The target was the UPF0102 protein ENL50_10965 from a Deltaproteobacteria bacterium, or possibly one domain of it: MFFKQKLGEKGEKLARGYLRKKGYRILEERYRTRFGELDLICREGKTIIFVEVRARKLEDGIKVEESIRDRKIEHLVKSAQVWLGRKRLKGFKLRFDLISVNFAIHPPELVHYPGWIQSHLDL

The starting design was a 93-residue minibinder: MKKLRLVETEALKKGKGKNKEAISKLTFLDKKGNELEVEIKLTKKNGKESTDVKINAKEIKLSDKERKFIKKKAVKIADFLFPYLYLYFLDDQ

This is the structural model for those sequences.
Amino acid sequence: MFFKQKLGEKGEKLARGYLRKKGYRILEERYRTRFGELDLICREGKTIIFVEVRARKLEDGIKVEESIRDRKIEHLVKSAQVWLGRKRLKGFKLRFDLISVNFAIHPPELVHYPGWIQSHLDL
Amino acid sequence: MKKLRLVETEALKKGKGKNKEAISKLTFLDKKGNELEVEIKLTKKNGKESTDVKINAKEIKLSDKERKFIKKKAVKIADFLFPYLYLYFLDDQ
């Protein structure tokens, strides 16, 4: 059984490897703001991608990424804007992704949800 | 009534000197994959903010009621995604 902190570190390590293999450039890891911590910040071309990593060892196998509260999403977006403000970019595309890593499965199952926050912002 | 899925968000700084603009672009797709873009332009002139909202849709026909709804909702989405856009783009002189 992993401690919560060590499980998160392992999940982030797997996520970094996956993202690099997809051709994303990692810009920041564990970037702290007063609104929270951003797990990974990446770039693909002109798109800045903020990646939330959910590492779990779920005995029940329930998908929890759909239960994320609006408050968590708000904190992610506010933290992203802090980072973006410091970079003084003249233009960028913005994306928020979720990576879920399930360590109850061998090898660990990694699922990538591009544009995860966009699914909460439909018209 | 909707099923317009947000697929791309972009922010950019446009203009020079006292005529700077901060632009947000939200791109949506309908179920058939037709695009609808909402462009939200923020300007600051003599301490006064103004907002202009334009819908660009090639294959999607909208009633006046639908256009008003989309514009209002898109501004709320942009305010949520880019809460400091005004500060970051317009005051960077």

The site combined an exposed strand edge, a helix and the target's C-terminal tail. The binder's first strand paired through backbone hydrogen bonds with target K90, F92 and L94. Its helix lay against target I73, E74, V77 and Q81, while several binder side chains gathered around L121 and L123 of the tail. All structures and effects described here came from comparing computer-predicted complexes, and none was measured.

The first step was K3A+L6F. Binder K3, in the N-terminal loop, grazed target L123, and L6, on the first strand, packed against target Q118 and L121. The pair was predicted to destabilize the complex severely. A3 made no lasting contact and F6 kept the leucine's partners, but binder T9 lost a hydrogen bond to target L94 and F82 left target F92. The larger ring may have strained the neighboring strand, although the lost lysine could also have mattered.

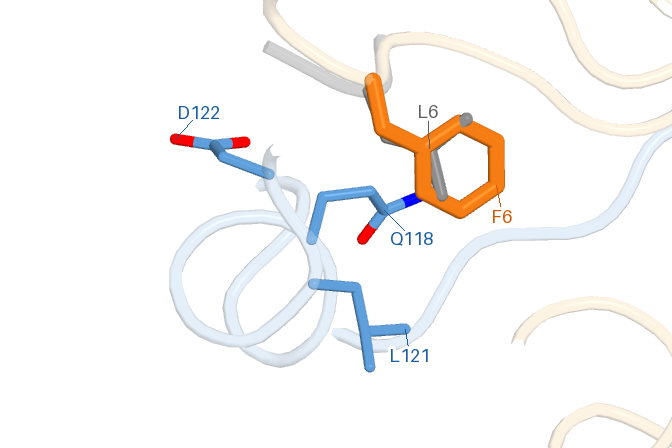
L6F beside target Q118, L121 and D122, with the old side chain in gray, the new one in orange and target residues in blue. The close-ups each come from a single predicted structure, whose polar contacts are dashed; the description keeps to bonds found in a majority of the models.

In L4I+F82Y, the original L4 packed on target L123 and bonded to its backbone, while F82, on the binder helix, rested on target F92 and L94. The variant was predicted to bind much worse. Both replacements kept those contacts, and new hydrogen bonds to the tail appeared, though binder Y84 left target Q81. The contacts did not explain so large a loss; a hydroxyl among nonpolar residues was one possible cost.

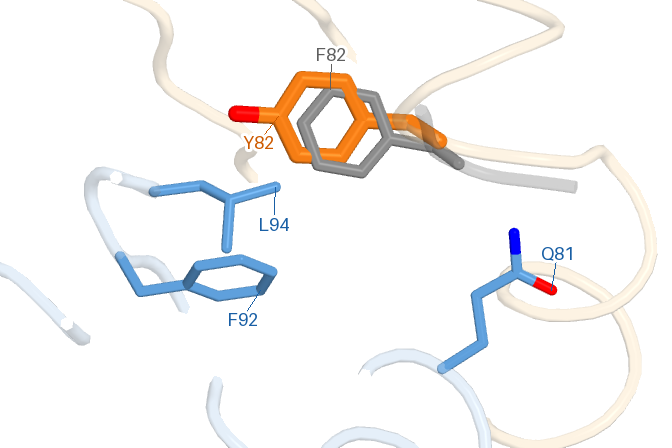
F82Y with target Q81, F92 and L94.

K13Y+I70Y altered both ends of the interface. Binder K13 lay against target K90 and paired with its backbone, and I70, on the helix, packed on target L123. A less stable complex was predicted. Y13 preserved the lysine's contacts, but Y70 made no consistent contact, the pose shifted, and binder L4 and L6 lost their hold on target L123 and L121, respectively. Tyrosine may have been too bulky for the cluster around the tail.

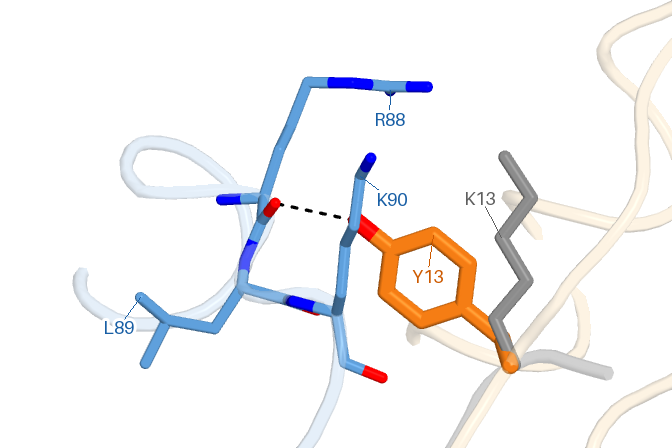
K13Y with target R88, L89 and K90.

Next came F82L+Y84K, which removed the binder ring lying on target F92 and L94 and the one lying on target Q81. These mutations were predicted to stabilize the complex, and the variant became the best design so far. L82 retained both nonpolar partners, while K84 had no settled contact. Binder K73 gained a hydrogen bond to the backbone of target D122, and T9 exchanged one hydrogen bond to target L94 for packing. Leucine may have fitted the patch more easily, but the two contributions could not be separated.

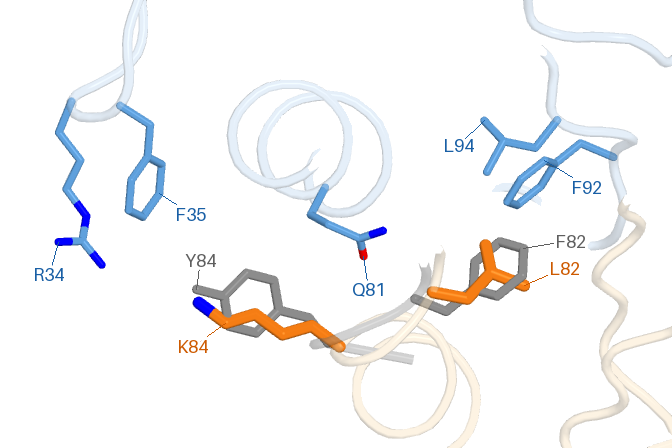
F82L+Y84K with target R34, F35, Q81, F92 and L94.

L12R replaced a binder strand residue that only brushed target K90 and G91. Predicted binding was essentially unchanged, and the leucine stayed. Arginine was just as peripheral, though binder I77 lost contact with target L121. Side chains alternate faces along a strand, so this one probably pointed away from the packing used by its neighbors.

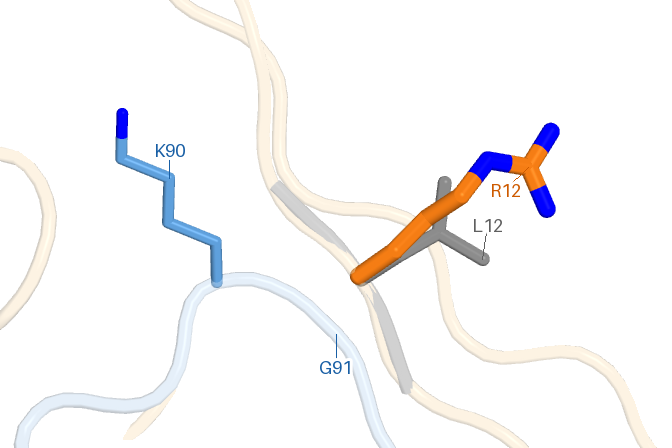
L12R with target K90 and G91.

T9D+A11I changed the middle of the paired strand, where binder T9 and A11 bonded to the backbones of target L94 and F92, respectively, and packed against those residues. The prediction was for far weaker binding. No reliable pose emerged, so new contacts could not be assigned. A charge beside L94 or a branched side chain beside F92 could each have disturbed the pairing.

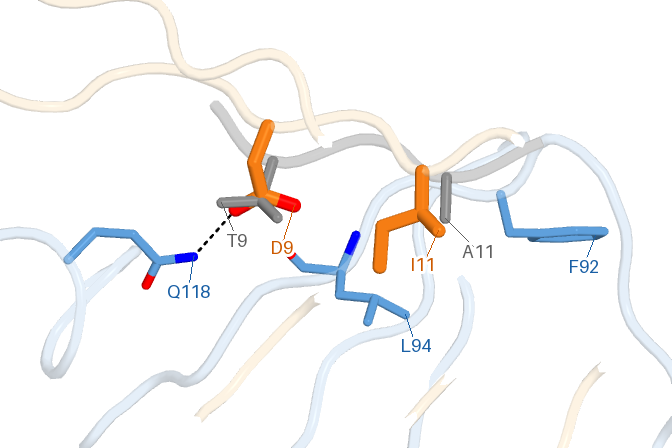
T9D+A11I with target F92, L94 and Q118.

A11T alone then replaced the binder methyl group resting on target F92. It was predicted to destabilize the complex. Threonine kept the backbone bond and the packing, and binder L90 picked up a contact with target G85. Since no contact was lost, the cause was uncertain, but a branched, polar side chain may have suited the aromatic ring poorly.

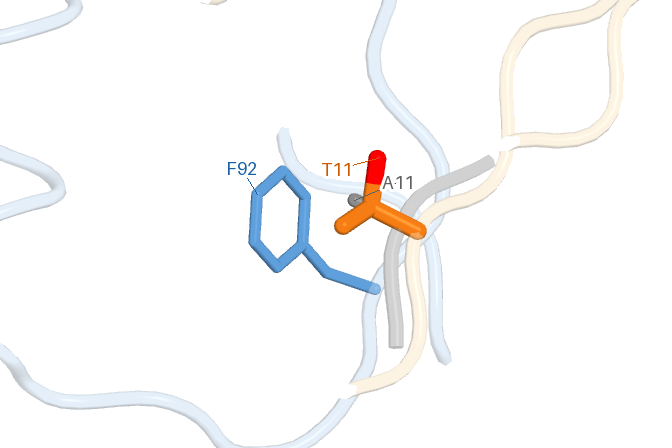
A11T with target F92.

A11M+F69A changed the same alanine on target F92, along with a binder helix residue at the fringe of target L123. The complex was predicted to be about as stable as before, and neither mutation was kept. M11 maintained the alanine's contacts, while A69 had no persistent partner. Unless opposing effects cancelled, position 11 had room for a flexible nonpolar chain and the ring at 69 contributed little.

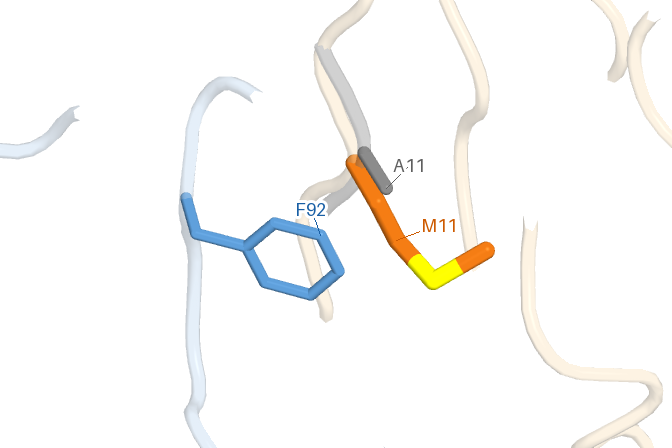
A11M with target F92.

In A11W+F80E, the alanine on target F92 was changed together with binder F80, which spanned target I73, V77 and L121. This combination was predicted to bind far worse. W11 still paired with F92, but E80 merely skimmed target V77 and Q81. The pose moved, and binder L6, T9 and K73 all lost contacts. Placing a carboxylate on a hydrophobic surface was a likely cause, with the bulk of tryptophan possibly adding to it.

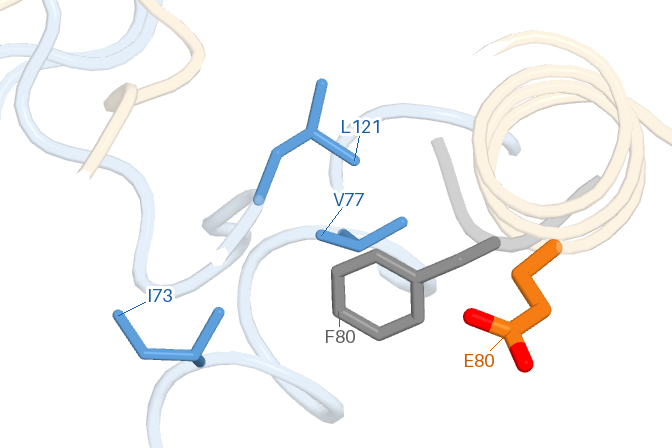
F80E with target I73, V77 and L121.

With A11E, the binder's contact with target F92 was again changed on its own. Binding was predicted to be worse, although the backbone bond and packing both survived. Taken with threonine and methionine, this suggested that polarity mattered more than length here, perhaps because a polar group gave up water beside the ring without gaining a partner.

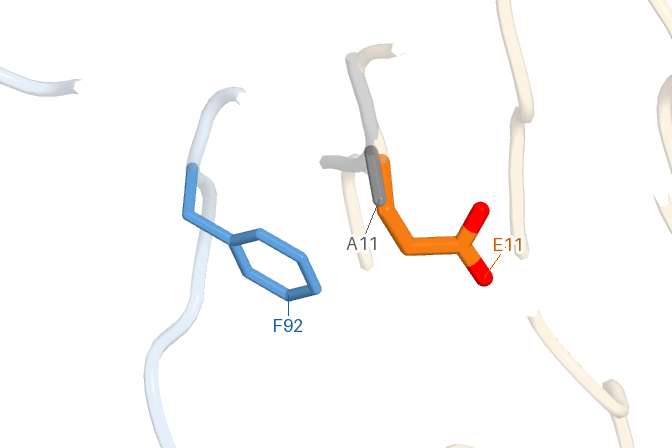
A11E with target F92.

T9S removed a methyl group from the binder residue that paired with and packed on target L94. The predicted effect was to destabilize the complex. Serine held the backbone hydrogen bond but no longer packed on the leucine. The methyl therefore seemed to provide useful nonpolar contact, and threonine's greater preference for strands may also have helped.

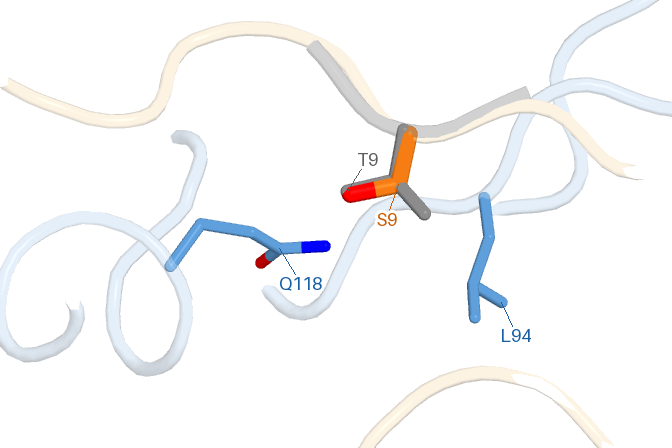
T9S with target L94 and Q118.

K3R+P83G followed. In the best design so far, binder K3 formed a salt bridge with target D122, and P83, in the helix, packed on target Q81. The variant was predicted to bind better, and both mutations were carried forward. R3 kept the salt bridge, whereas G83 only lightly touched Q81. The gain was not evident from the contacts. Arginine may have engaged the carboxylate better, or removing proline may have let the backbone relax.

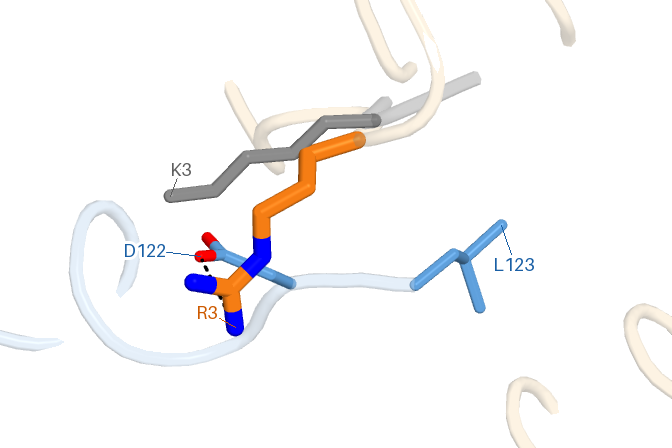
K3R with target D122 and L123.

I70V+L82E altered the binder side chains resting on target L123 and F92, respectively. A large drop in stability was predicted. V70 still reached L123, but E82 lost F92 and made only glancing contact with target Q81 and L94, while binder T9 stopped packing on L94. A charge in this nonpolar patch seemed the likelier cause, though the valine was not tested alone.

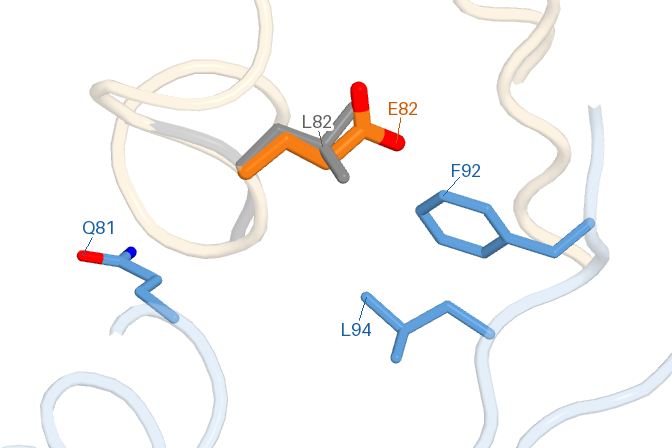
L82E with target Q81, F92 and L94.

Y86K changed a binder helix position with no regular target contact. It was predicted to leave binding much the same and was not adopted. Lysine also stayed clear of the target, although neighboring binder L85 gained contact with target Q81. The position apparently lay outside the interface.

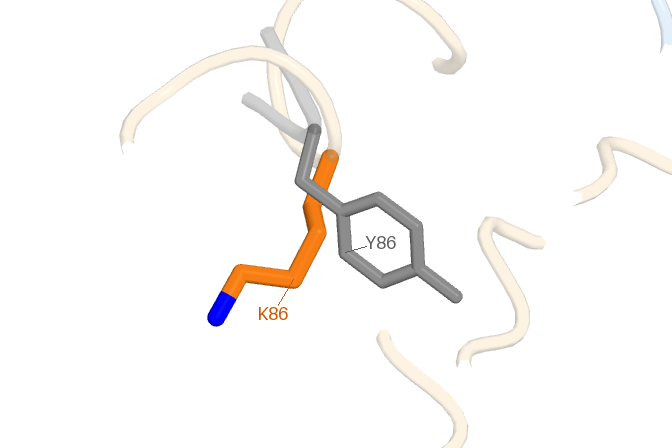
Y86K, with no target residue near enough to be drawn.

In L82D+L85F, both original binder leucines packed on target F92, and L85 also touched target L84. The mutations were predicted to destabilize the complex greatly, and the binder could not be placed with confidence. Aspartate would have brought charge to a nonpolar surface, while phenylalanine may have crowded the same region.

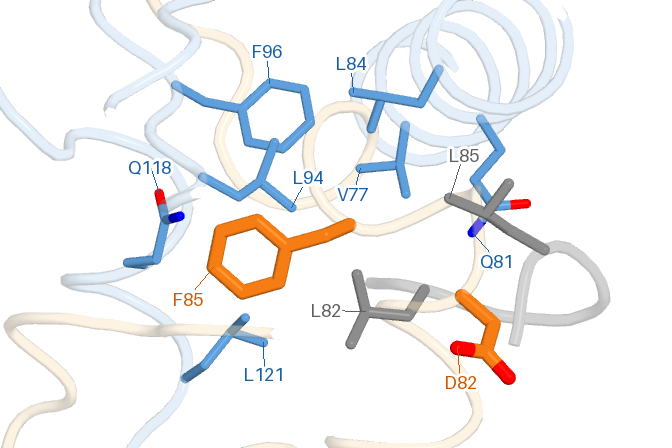
L82D+L85F laid onto the earlier design's pose, with target V77, Q81, L84, L94, F96, Q118 and L121.

L82P+F89S replaced the leucine on target F92 and a binder ring that just reached target L89. Predicted binding was much worse. The pose changed, leaving P82 with a backbone hydrogen bond to target Q81 and S89 with no stable partner. New contacts formed along the tail, but binder L6 left target Q118 and E8 lost its salt bridge to target K93. Proline probably distorted the helix as well as giving up the leucine's packing.

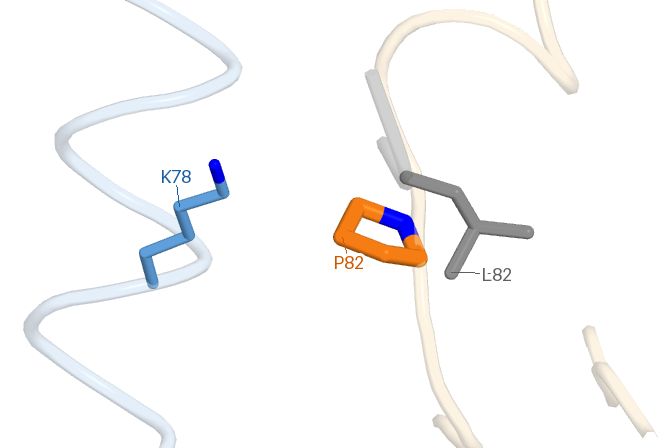
L82P near target K78, with the old binder laid onto the new pose.

E8Y+F28D changed binder E8, the salt-bridge partner of target K93, and F28, which packed on target L123 from the second strand. The complex was predicted to be far less stable, and its arrangement was too uncertain to read. Tyrosine could not supply the opposite charge for K93, and aspartate in the hydrophobic cluster may have harmed both the interface and the binder's own fold.

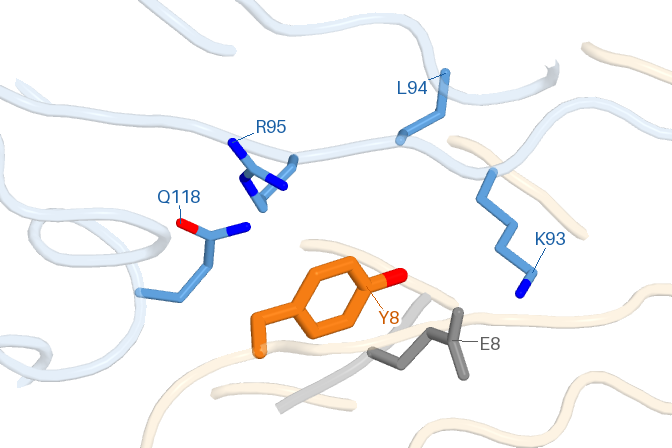
E8Y with target K93, L94, R95 and Q118.

K13L acted on the binder residue that, in the best design so far, met target K90 only through a backbone hydrogen bond. This single mutation was predicted to stabilize the complex and was retained. Leucine kept the bond and added packing on K90. Farther away, binder G83 and K84 formed backbone hydrogen bonds to target Q81, and K84 packed on target F35. Leucine plausibly covered the hydrocarbon part of K90 while removing a positive charge from a basic stretch of the target.

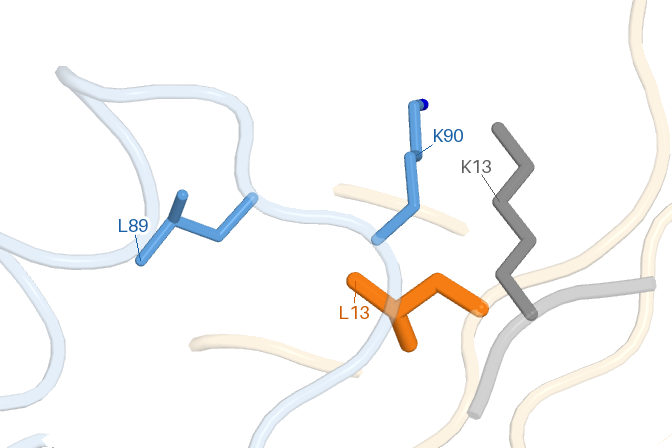
K13L with target L89 and K90.

R3K+G83P restored the starting residues where binder R3 paired with target D122 and the backbone of G83 bonded to target Q81. The reversal was predicted to bind worse. K3 preserved the salt bridge, but P83 only packed on Q81, and binder K84 lost its bond to Q81 and its packing on target F35, while also moving away from the like charge of target R34. Proline has no backbone NH to donate, which pointed toward position 83, although the two mutations were never separated.

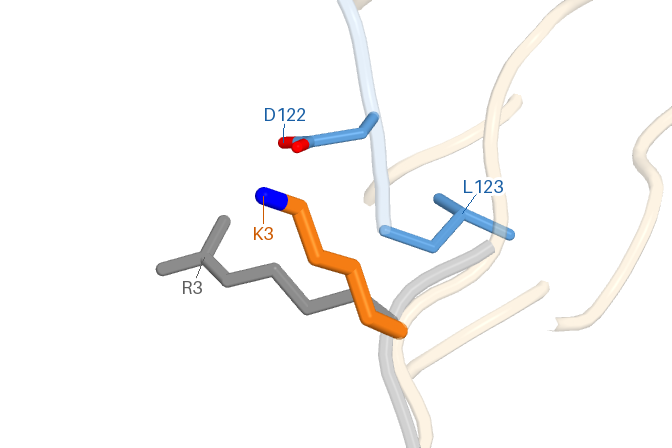
R3K with target D122 and L123.

The best design overall carried K3R+K13L+F82L+P83G+Y84K. It had a confidently modelled interface and was predicted to bind far better than the starting design: MKRLRLVETEALLKGKGKNKEAISKLTFLDKKGNELEVEIKLTKKNGKESTDVKINAKEIKLSDKERKFIKKKAVKIADFLLGKLYLYFLDDQ

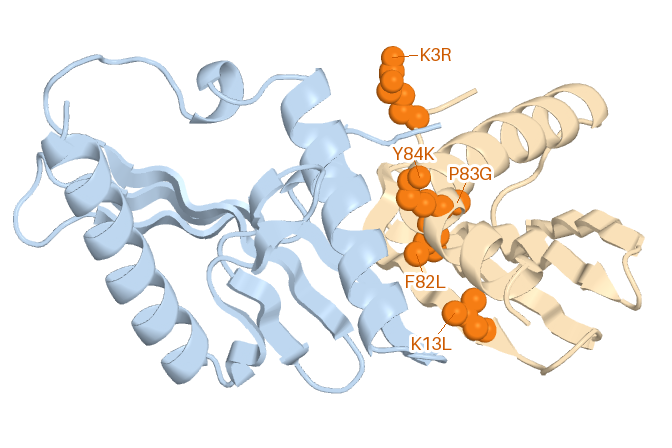
The whole final complex, with the target in pale blue, the binder in pale orange and side chains that differ from the start as orange spheres.

The predictions favored a binder strand paired with target K90, F92 and L94, with side chains matched to each: leucine at binder position 13, a nonpolar residue such as alanine at 11, and threonine rather than serine at 9. Binder L82 and L85 covered the same F92 patch, F80 lay across target V77 and L121, and L4, L6, F28, I70 and I77 enclosed the tail leucines. The favored charge pairs were binder E8 with target K93 and R3 with target D122. Near target Q81, the preferred design had glycine at 83 and a backbone available for hydrogen bonding. Many of these preferences rested on paired mutations, while positions 12 and 86 appeared tolerant when changed alone.

The main things to avoid, according to the predictions, were acidic residues on the hydrophobic surfaces, as at binder positions 9, 11, 28, 80 and 82, and more tentatively, larger rings at 6 and 70 or proline at 82 and 83.